# Substitutions in a minibinder against lumazine synthase

The target is 6,7-dimethyl-8-ribityllumazine synthase from Bacteroidota.

Target sequence: MATALHNLSNYDPNKVPDASNMCFGIVVSEWNPEITRALLDGAVGTLEKHGALPENIHIKTVPGSFELVYGAHQMTLNDGYDAIIILGSVIRGETPHFDYICQGVTQGIAQLNATSQIPVIYGLLTTNDLRQAQDRAGGRLGNKGNECAVVAIKMAKF

Starting minibinder: VNLEEDPLYVIAEGKSSEEKKAIFRAQIAYLEASYERFKNNPEVAKFVAYSEEAIAFYKRQLAEQ

Co-folded model of the target and the binder:
């Protein structure tokens, strides 16, 4: 079965609002740091490309992907953020509980979006191997961080 | 971090010398840009330290081609 390839960094820049007056929170997992650092680079670079000021991009690290939910929640308590981005990578085979971690983070972030006044953008890569994660963190399929930043800017204007 | 296990490095080991050089140069440039972006942000100090180590590693690998 073949599906159309979707590049995560391909978007219409004319449809992205100006971000120069926005403030963003980013929570990034230290688990798989070669992947999550690339996601962070993509997200911050895209926010700045659309006018976000470095001093208005606030970054916190957490040890692993499950802690992204706690970090995002703490940021939702600060009414100065226009949007929050979570960034992480879970690779099947690094943890015996891959499905549980992915479901837990997904459900936790969905609940935050249903109960918080600030949108939380879901930037968790869930892949079968490290190569697939690399493909989506600046590799051949683009950068999920770029996509998340575009979504964050658009959701900040919701 | 064991950079000899880095996926980019592992992929490059199966490539020609010319392809390895191109891969390593591109990775070095990328990592240097990341380092410049974050070098003064203490919140991401671990990512900055990783970038420094990886730059040195890939520069050594490039020199060995």
């Amino acid at each position: 079965m073949a599906t159309a390839l979707h590049n995560l960094s391909n978007y219409d820049p004319n449809k992205v609002p100006d971000a120069s007056n926005m403030c963003f929170g980013i929570v990034v997992s230290e688990w798989n740091p070669e992947i999550t650092r690339a996601l962070l680079d993509g997200a911050v670079g895209t926010l700045e490309k659309h006018g976000a000021l470095p001093e208005n991009i606030h970054i916190k690290t957490v040890p692993g992907s499950f802690e992204l939910v706690y970090g995002a929640h703490q940021m939702t308590l600060n009414d100065g953020y226009d949007a929050i981005i979570i960034l992480g990578s879970v690779i099947r085979g690094e943890t015996p509980h891959f499905d549980y971690i992915c479901q837990g983070v997904t459900q936790g972030i969905a609940q935050l979006n249903a109960t918080s006044q600030i949108p939380v953008i879901y930037g968790l890569l869930t892949t079968n191997d490290l190569r697939q994660a690399q493909d989506r963190a600046g590799g051949r399929l683009g950068n999920k961080g770029n996509e998340c930043a575009v979504v964050a800017i658009k959701m900040a204007k919701f | 971090v064991n950079l000899e296990e880095d996926p980019l490095y592992v992929i490059a080991e199966g490539k020609s010398s010319e392809e390895k050089k191109a891969i390593f140069r591109a990775q070095i440039a990328y990592l240097e840009a990341s380092y410049e972006r974050f070098k003064n942000n203490p919140e991401v100090a671990k990512f900055v330290a990783y970038s420094e180590e990886a730059i040195a590693f890939y520069k050594r690998q490039l020199a060995e081609q």

Every structure here, and every gain, loss or tie in binding, is computed rather than measured.

## 1. Leu8 to Gln

Problem: True or false: changing Leu8 to Gln, in the binder's first helix, loosens predicted binding.

Solution: False; predicted binding tightens, and this variant becomes the working design. Leucine makes no lasting target contact, whereas glutamine's amide hydrogen-bonds to the backbone of target Gly138. Binder Glu5 also gains contacts with target Leu130 and Gln134, though it comes close to the like-charged Glu34.

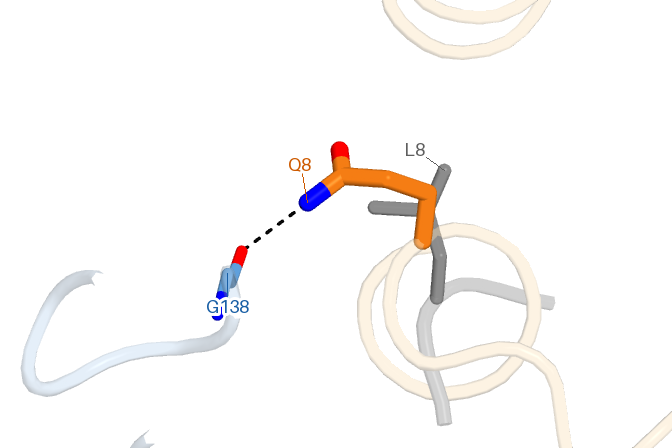
Leu8 to Gln near target Gly138, with the old binder overlaid on the new pose, the old side chain gray, the new one orange and target residues blue. Only one of the repeated predictions is pictured each time, with dashes for its possible hydrogen bonds; a bond that most other predictions lack is treated as absent in the text.

## 2. Glu43 to Asn

Problem: What does changing the binder's loop residue Glu43 to Asn do to the strength of the complex?

Solution: Nothing notable in the prediction, so Glu43 stays. Glutamate rests against target Lys60, while asparagine hydrogen-bonds to the backbone of target Ile59. One contact seems to compensate for the other.

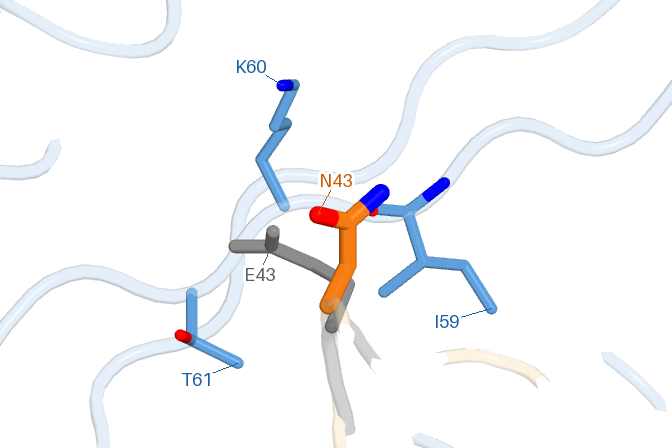
Glu43 to Asn, with target Ile59, Lys60 and Thr61.

## 3. Arg37 to Ala

Problem: If a variant with Arg37 to Ala in the binder's second helix were built, would it beat the working design?

Solution: Probably not; it is predicted to fall far short. Arginine lies against target Val44 and forms a salt bridge with Glu48. Alanine's methyl group can supply neither the reach nor the charge, and the variant cannot be placed reliably on the target.

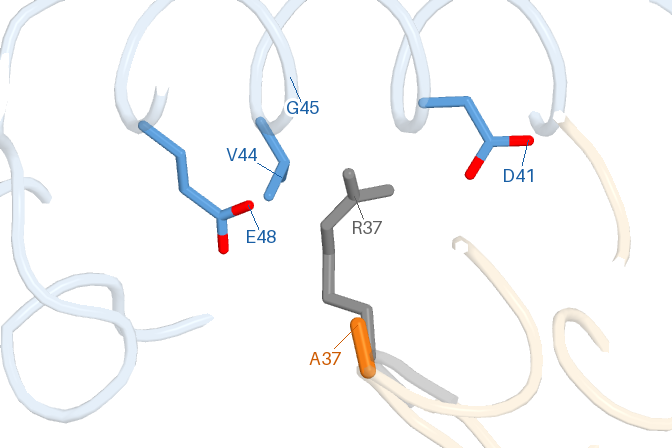
Arg37 to Ala, overlaid on the earlier pose, with target Asp41, Val44 and Glu48.

## 4. Tyr30 to Phe

Problem: Suppose we change Tyr30 to Phe in the binder's second helix. What happens to binding?

Solution: Predicted binding stays put, and Tyr30 is retained. Both rings sit against target Asp41, but phenylalanine lacks the hydroxyl and loses the hydrogen bond to the backbone of target Gly42. That bond apparently adds little.

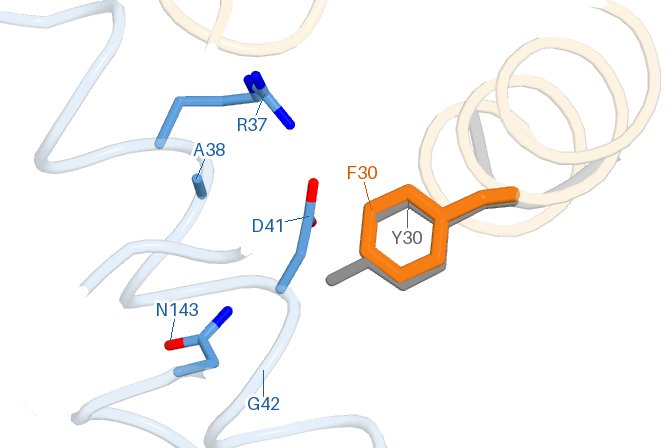
Tyr30 to Phe, with target Asp41 and Gly42.

## 5. Phe47 to Val

Problem: Does Phe47 to Val, in the binder's third helix, strengthen or weaken the complex?

Solution: It greatly weakens the modelled complex, and Phe47 stays. The ring contacts target Val28, Pro33, Arg37 and Leu40, a largely nonpolar patch. Valine is also hydrophobic but probably too small to span it, and no dependable binding pose emerges.

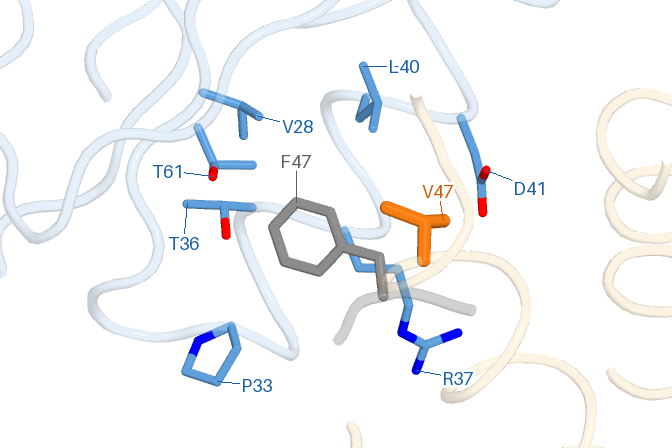
Phe47 to Val, with target Val28, Pro33, Arg37 and Leu40.

## 6. Arg37 to Glu

Problem: With binder Arg37 changed to Glu, does the variant still hold the target as well?

Solution: No, it is predicted to hold far less well, and its position becomes uncertain. Arginine pairs with target Glu48 and covers Val44. Glutamate would bring a negative charge toward an already acidic surface, so repulsion may compound the lost salt bridge.

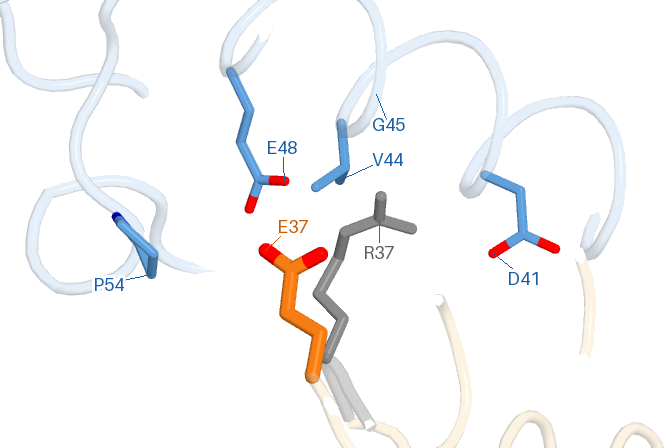
Arg37 to Glu, overlaid on the earlier pose, with target Asp41, Val44 and Glu48.

## 7. Glu43 to Arg

Problem: True or false: changing binder Glu43 to Arg lowers predicted affinity.

Solution: True, and sharply, so Glu43 remains. Glutamate's contact with target Lys60 gives way to a complex with no credible arrangement. Since neutral asparagine is tolerated, the likely trouble is arginine's bulk or its positive charge beside the lysine, more than the missing acid.

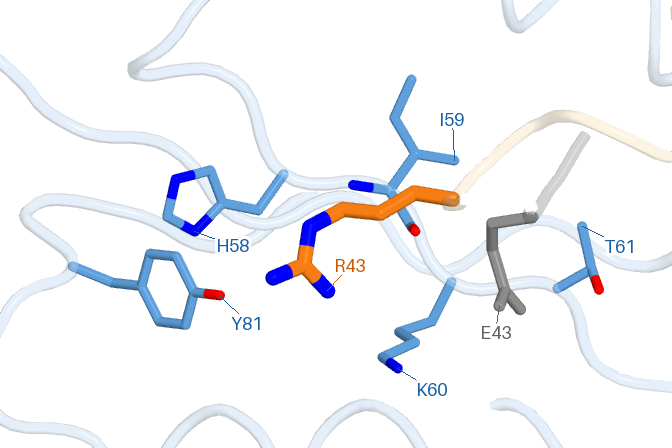
Glu43 to Arg, overlaid on the earlier pose, with target Ile59, Lys60 and Thr61.

## 8. Glu5 to Lys

Problem: What does Glu5 to Lys, in the loop before the binder's first helix, do to the complex?

Solution: It strengthens the predicted complex, and Lys5 joins the working design. Both residues touch target Leu130 and hydrogen-bond through their backbone to Gln134. Glutamate, however, sits near the like-charged target Glu34, whereas lysine packs against it. Relief of that repulsion plausibly explains the gain.

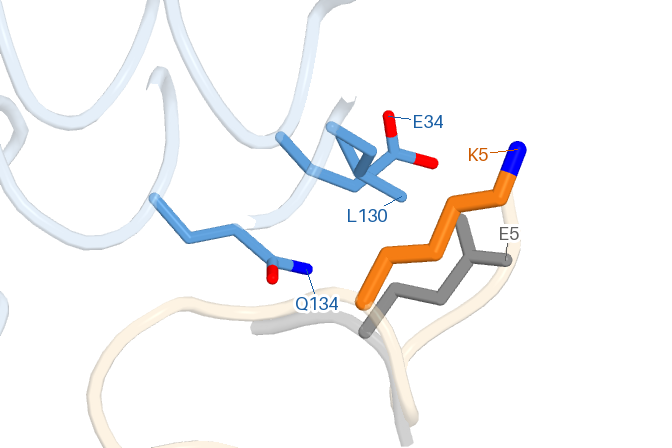
Glu5 to Lys, with target Glu34, Leu130 and Gln134.

## 9. Tyr30 to Glu

Problem: If a variant with binder Tyr30 changed to Glu were built, would it outdo the working design?

Solution: Most likely, yes; the predicted gain is large, and Glu30 is carried forward. Tyrosine's contacts with target Asp41 and Gly42 vanish, and glutamate makes no persistent ones of its own. Elsewhere, binder Arg37 gains a salt bridge to target Asp41, and binder Phe47 reaches target Thr36. Removing the ring, which phenylalanine preserves, may let these residues settle more closely.

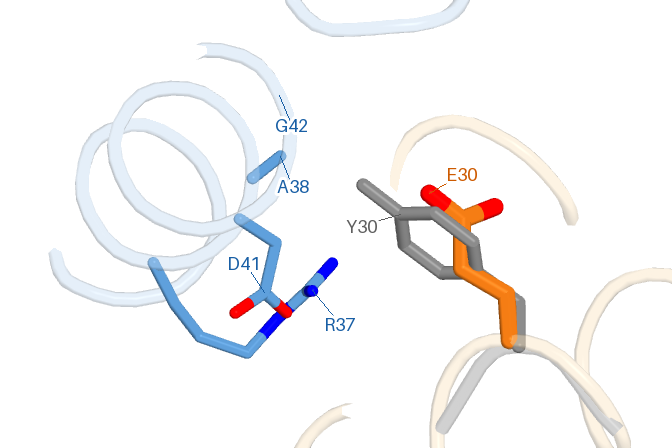
Tyr30 to Glu, with target Arg37, Ala38, Asp41 and Gly42.

## 10. Ala56 to Pro

Problem: Say we introduce Ala56 to Pro in the binder's third helix. What happens to binding?

Solution: Computed binding is about the same, and Ala56 is kept. Neither residue engages the target. Proline tends to disturb helices, and the salt bridge between binder Glu13 and target Arg131 disappears, but without evident cost.

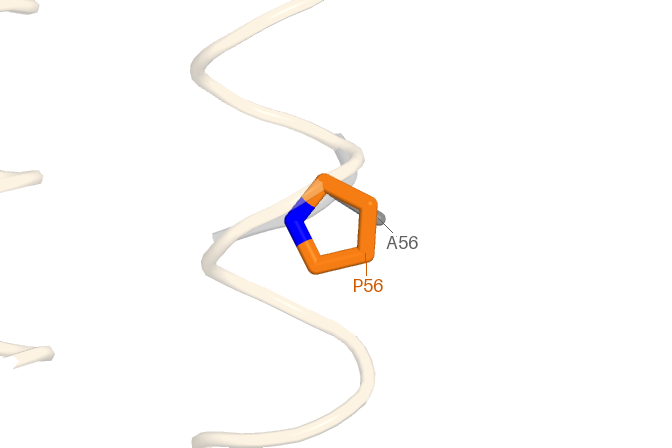
Ala56 to Pro, with no target residue close enough to draw.

## 11. Arg37 to Asn

Problem: Does changing binder Arg37 to Asn strengthen or weaken the complex?

Solution: It weakens predicted binding severely, so Arg37 stays. Arginine now bridges to both target Asp41 and Glu48 while lying on Val44; short, neutral asparagine only grazes Glu48. Binder Glu30 also ends up near the like-charged target Asp41. Polarity alone seems no substitute for length and positive charge.

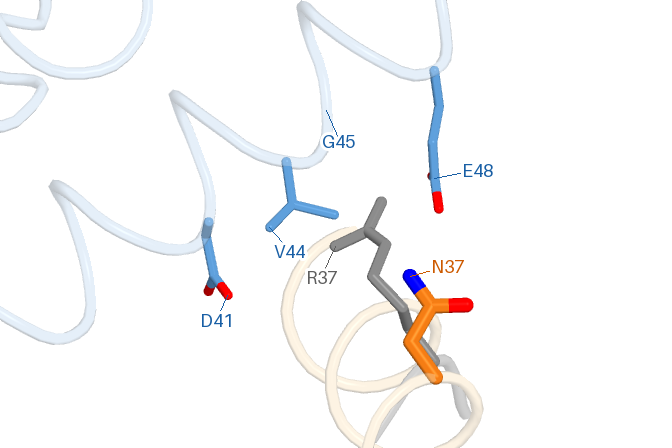
Arg37 to Asn, with target Asp41, Val44 and Glu48.

## 12. Leu31 to Asn

Problem: After Leu31 to Asn in its second helix, does the binder grip the target as well as before?

Solution: No, its predicted grip is much poorer, and Leu31 remains. Leucine packs against target Arg37, which asparagine hardly reaches. Binder Phe47 also loses target Thr36, and a new backbone hydrogen bond from binder Asn2 to target Glu34 does not compensate. Arginine's stem is nonpolar, which may be why leucine suits it.

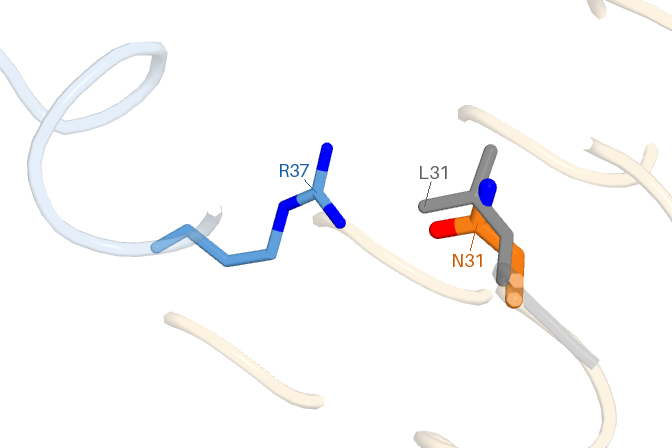
Leu31 to Asn, with target Arg37.

## 13. Tyr50 to Lys

Problem: True or false: Tyr50 to Lys, in the binder's third helix, reduces predicted binding.

Solution: True, by a wide margin, so Tyr50 is retained. Its ring lies across target Glu34 and Arg37, while lysine contacts Pro33 instead. Binder Lys5 also loses its packing with target Glu34 and Leu130, and binder Val10 with target Gln134. The broad ring may help seat this whole side of the interface.

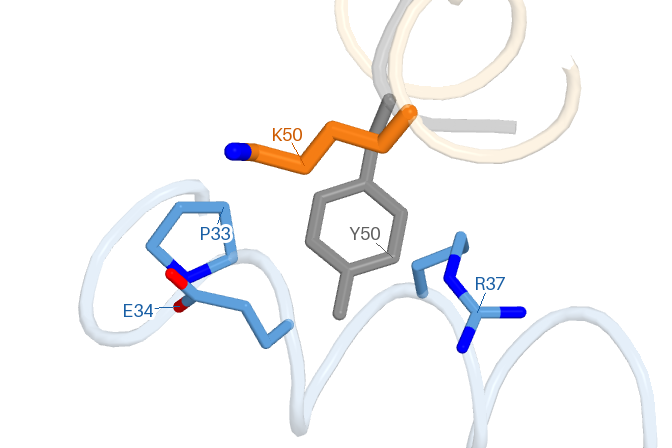
Tyr50 to Lys, with target Pro33, Glu34 and Arg37.

## 14. Lys46 to Arg

Problem: What does Lys46 to Arg, in the binder's third helix, do to the strength of the complex?

Solution: Little, by prediction, and Lys46 stays. Lysine packs against target Glu30 and forms a salt bridge with it; arginine merely brushes target Glu30 and Pro33. The bridge appears dispensable, at least while the positive charge remains.

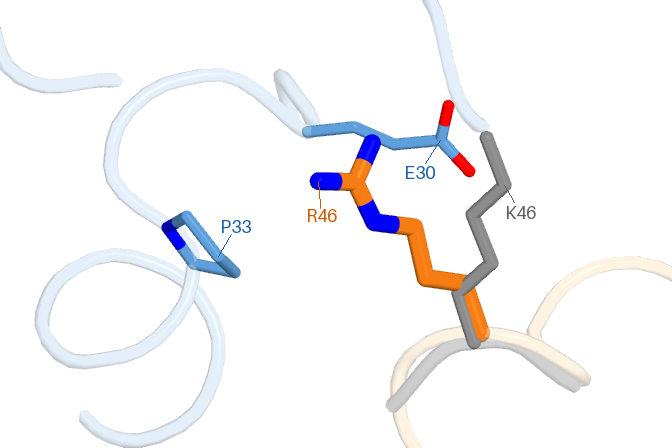
Lys46 to Arg, with target Glu30 and Pro33.

## 15. Ile11 to Leu

Problem: Would a variant with Ile11 to Leu, in the binder's first helix, beat the working design?

Solution: Most likely, yes; predicted binding improves, and it becomes the working design. The contact moves along a target loop from Gly139 to Arg140. The two side chains are equal in size, so leucine's different branching may simply fit better.

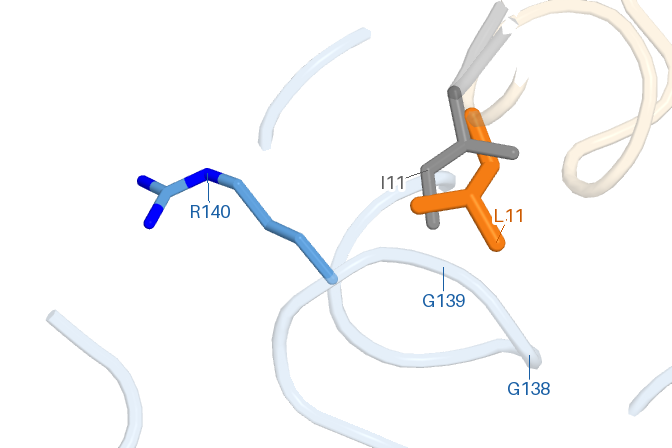
Ile11 to Leu, with target Gly138, Gly139 and Arg140.

## 16. Arg37 to Glu

Problem: Suppose we change binder Arg37 to Glu with Lys5, Glu30 and Leu11 now in place. What happens to binding?

Solution: Predicted binding again drops steeply, and Arg37 is kept. Arginine still contacts target Val44 and pairs with Glu48, while the glutamate variant finds no convincing fit. The gains elsewhere do not offset this charge reversal.

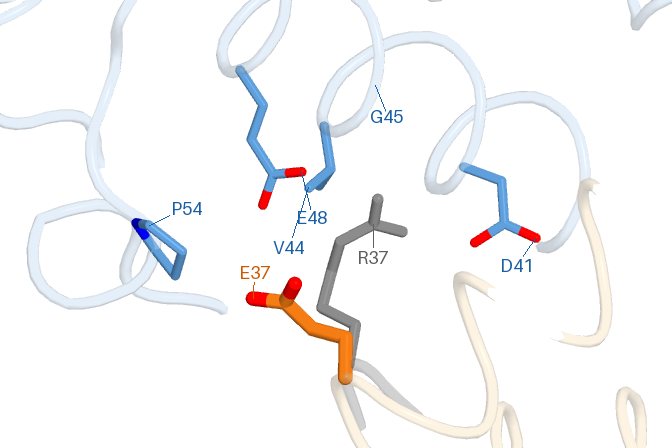
Arg37 to Glu, overlaid on the earlier pose, with target Asp41, Val44 and Glu48.

## What this target wants from a binder

The best design is variant 15, which combines Glu5 to Lys, Leu8 to Gln, Ile11 to Leu and Tyr30 to Glu. It is predicted to bind far better than the starting minibinder, with a confidently modelled interface.

Final minibinder: VNLEKDPQYVLAEGKSSEEKKAIFRAQIAELEASYERFKNNPEVAKFVAYSEEAIAFYKRQLAEQ

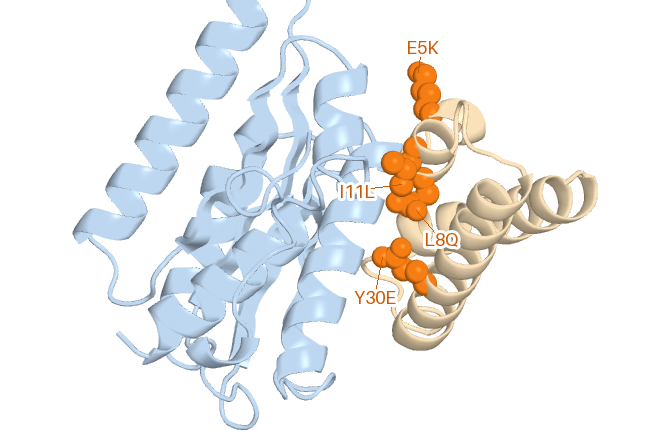
The final complex, with the target pale blue, the binder pale orange and side chains that differ from the start as orange spheres.

The predictions favor a long, positive side chain at binder position 37, reaching across target Val44 to Glu48. They also favor large nonpolar surfaces around the target helix bearing Pro33 to Leu40, supplied by binder Phe47, Tyr50 and Leu31. Binder Phe38, against target Leu40, Val44 and Ile59, and binder Ser34, hydrogen-bonded to target Asp41, contribute contacts but are untested.

Near the binder's N-terminus, the predictions prefer lysine at position 5 beside target Glu34, glutamine at 8 for the backbone of target Gly138, and leucine at 11 against target Arg140. At binder position 30, glutamate does better than either aromatic residue tried, apparently indirectly. Position 43 accepts glutamate or asparagine, and 46 lysine or arginine.

The predictions argue against shortening or reversing the charge of binder Arg37, shrinking Phe47, replacing Leu31 with asparagine or Tyr50 with lysine, and placing arginine at binder position 43 beside target Lys60.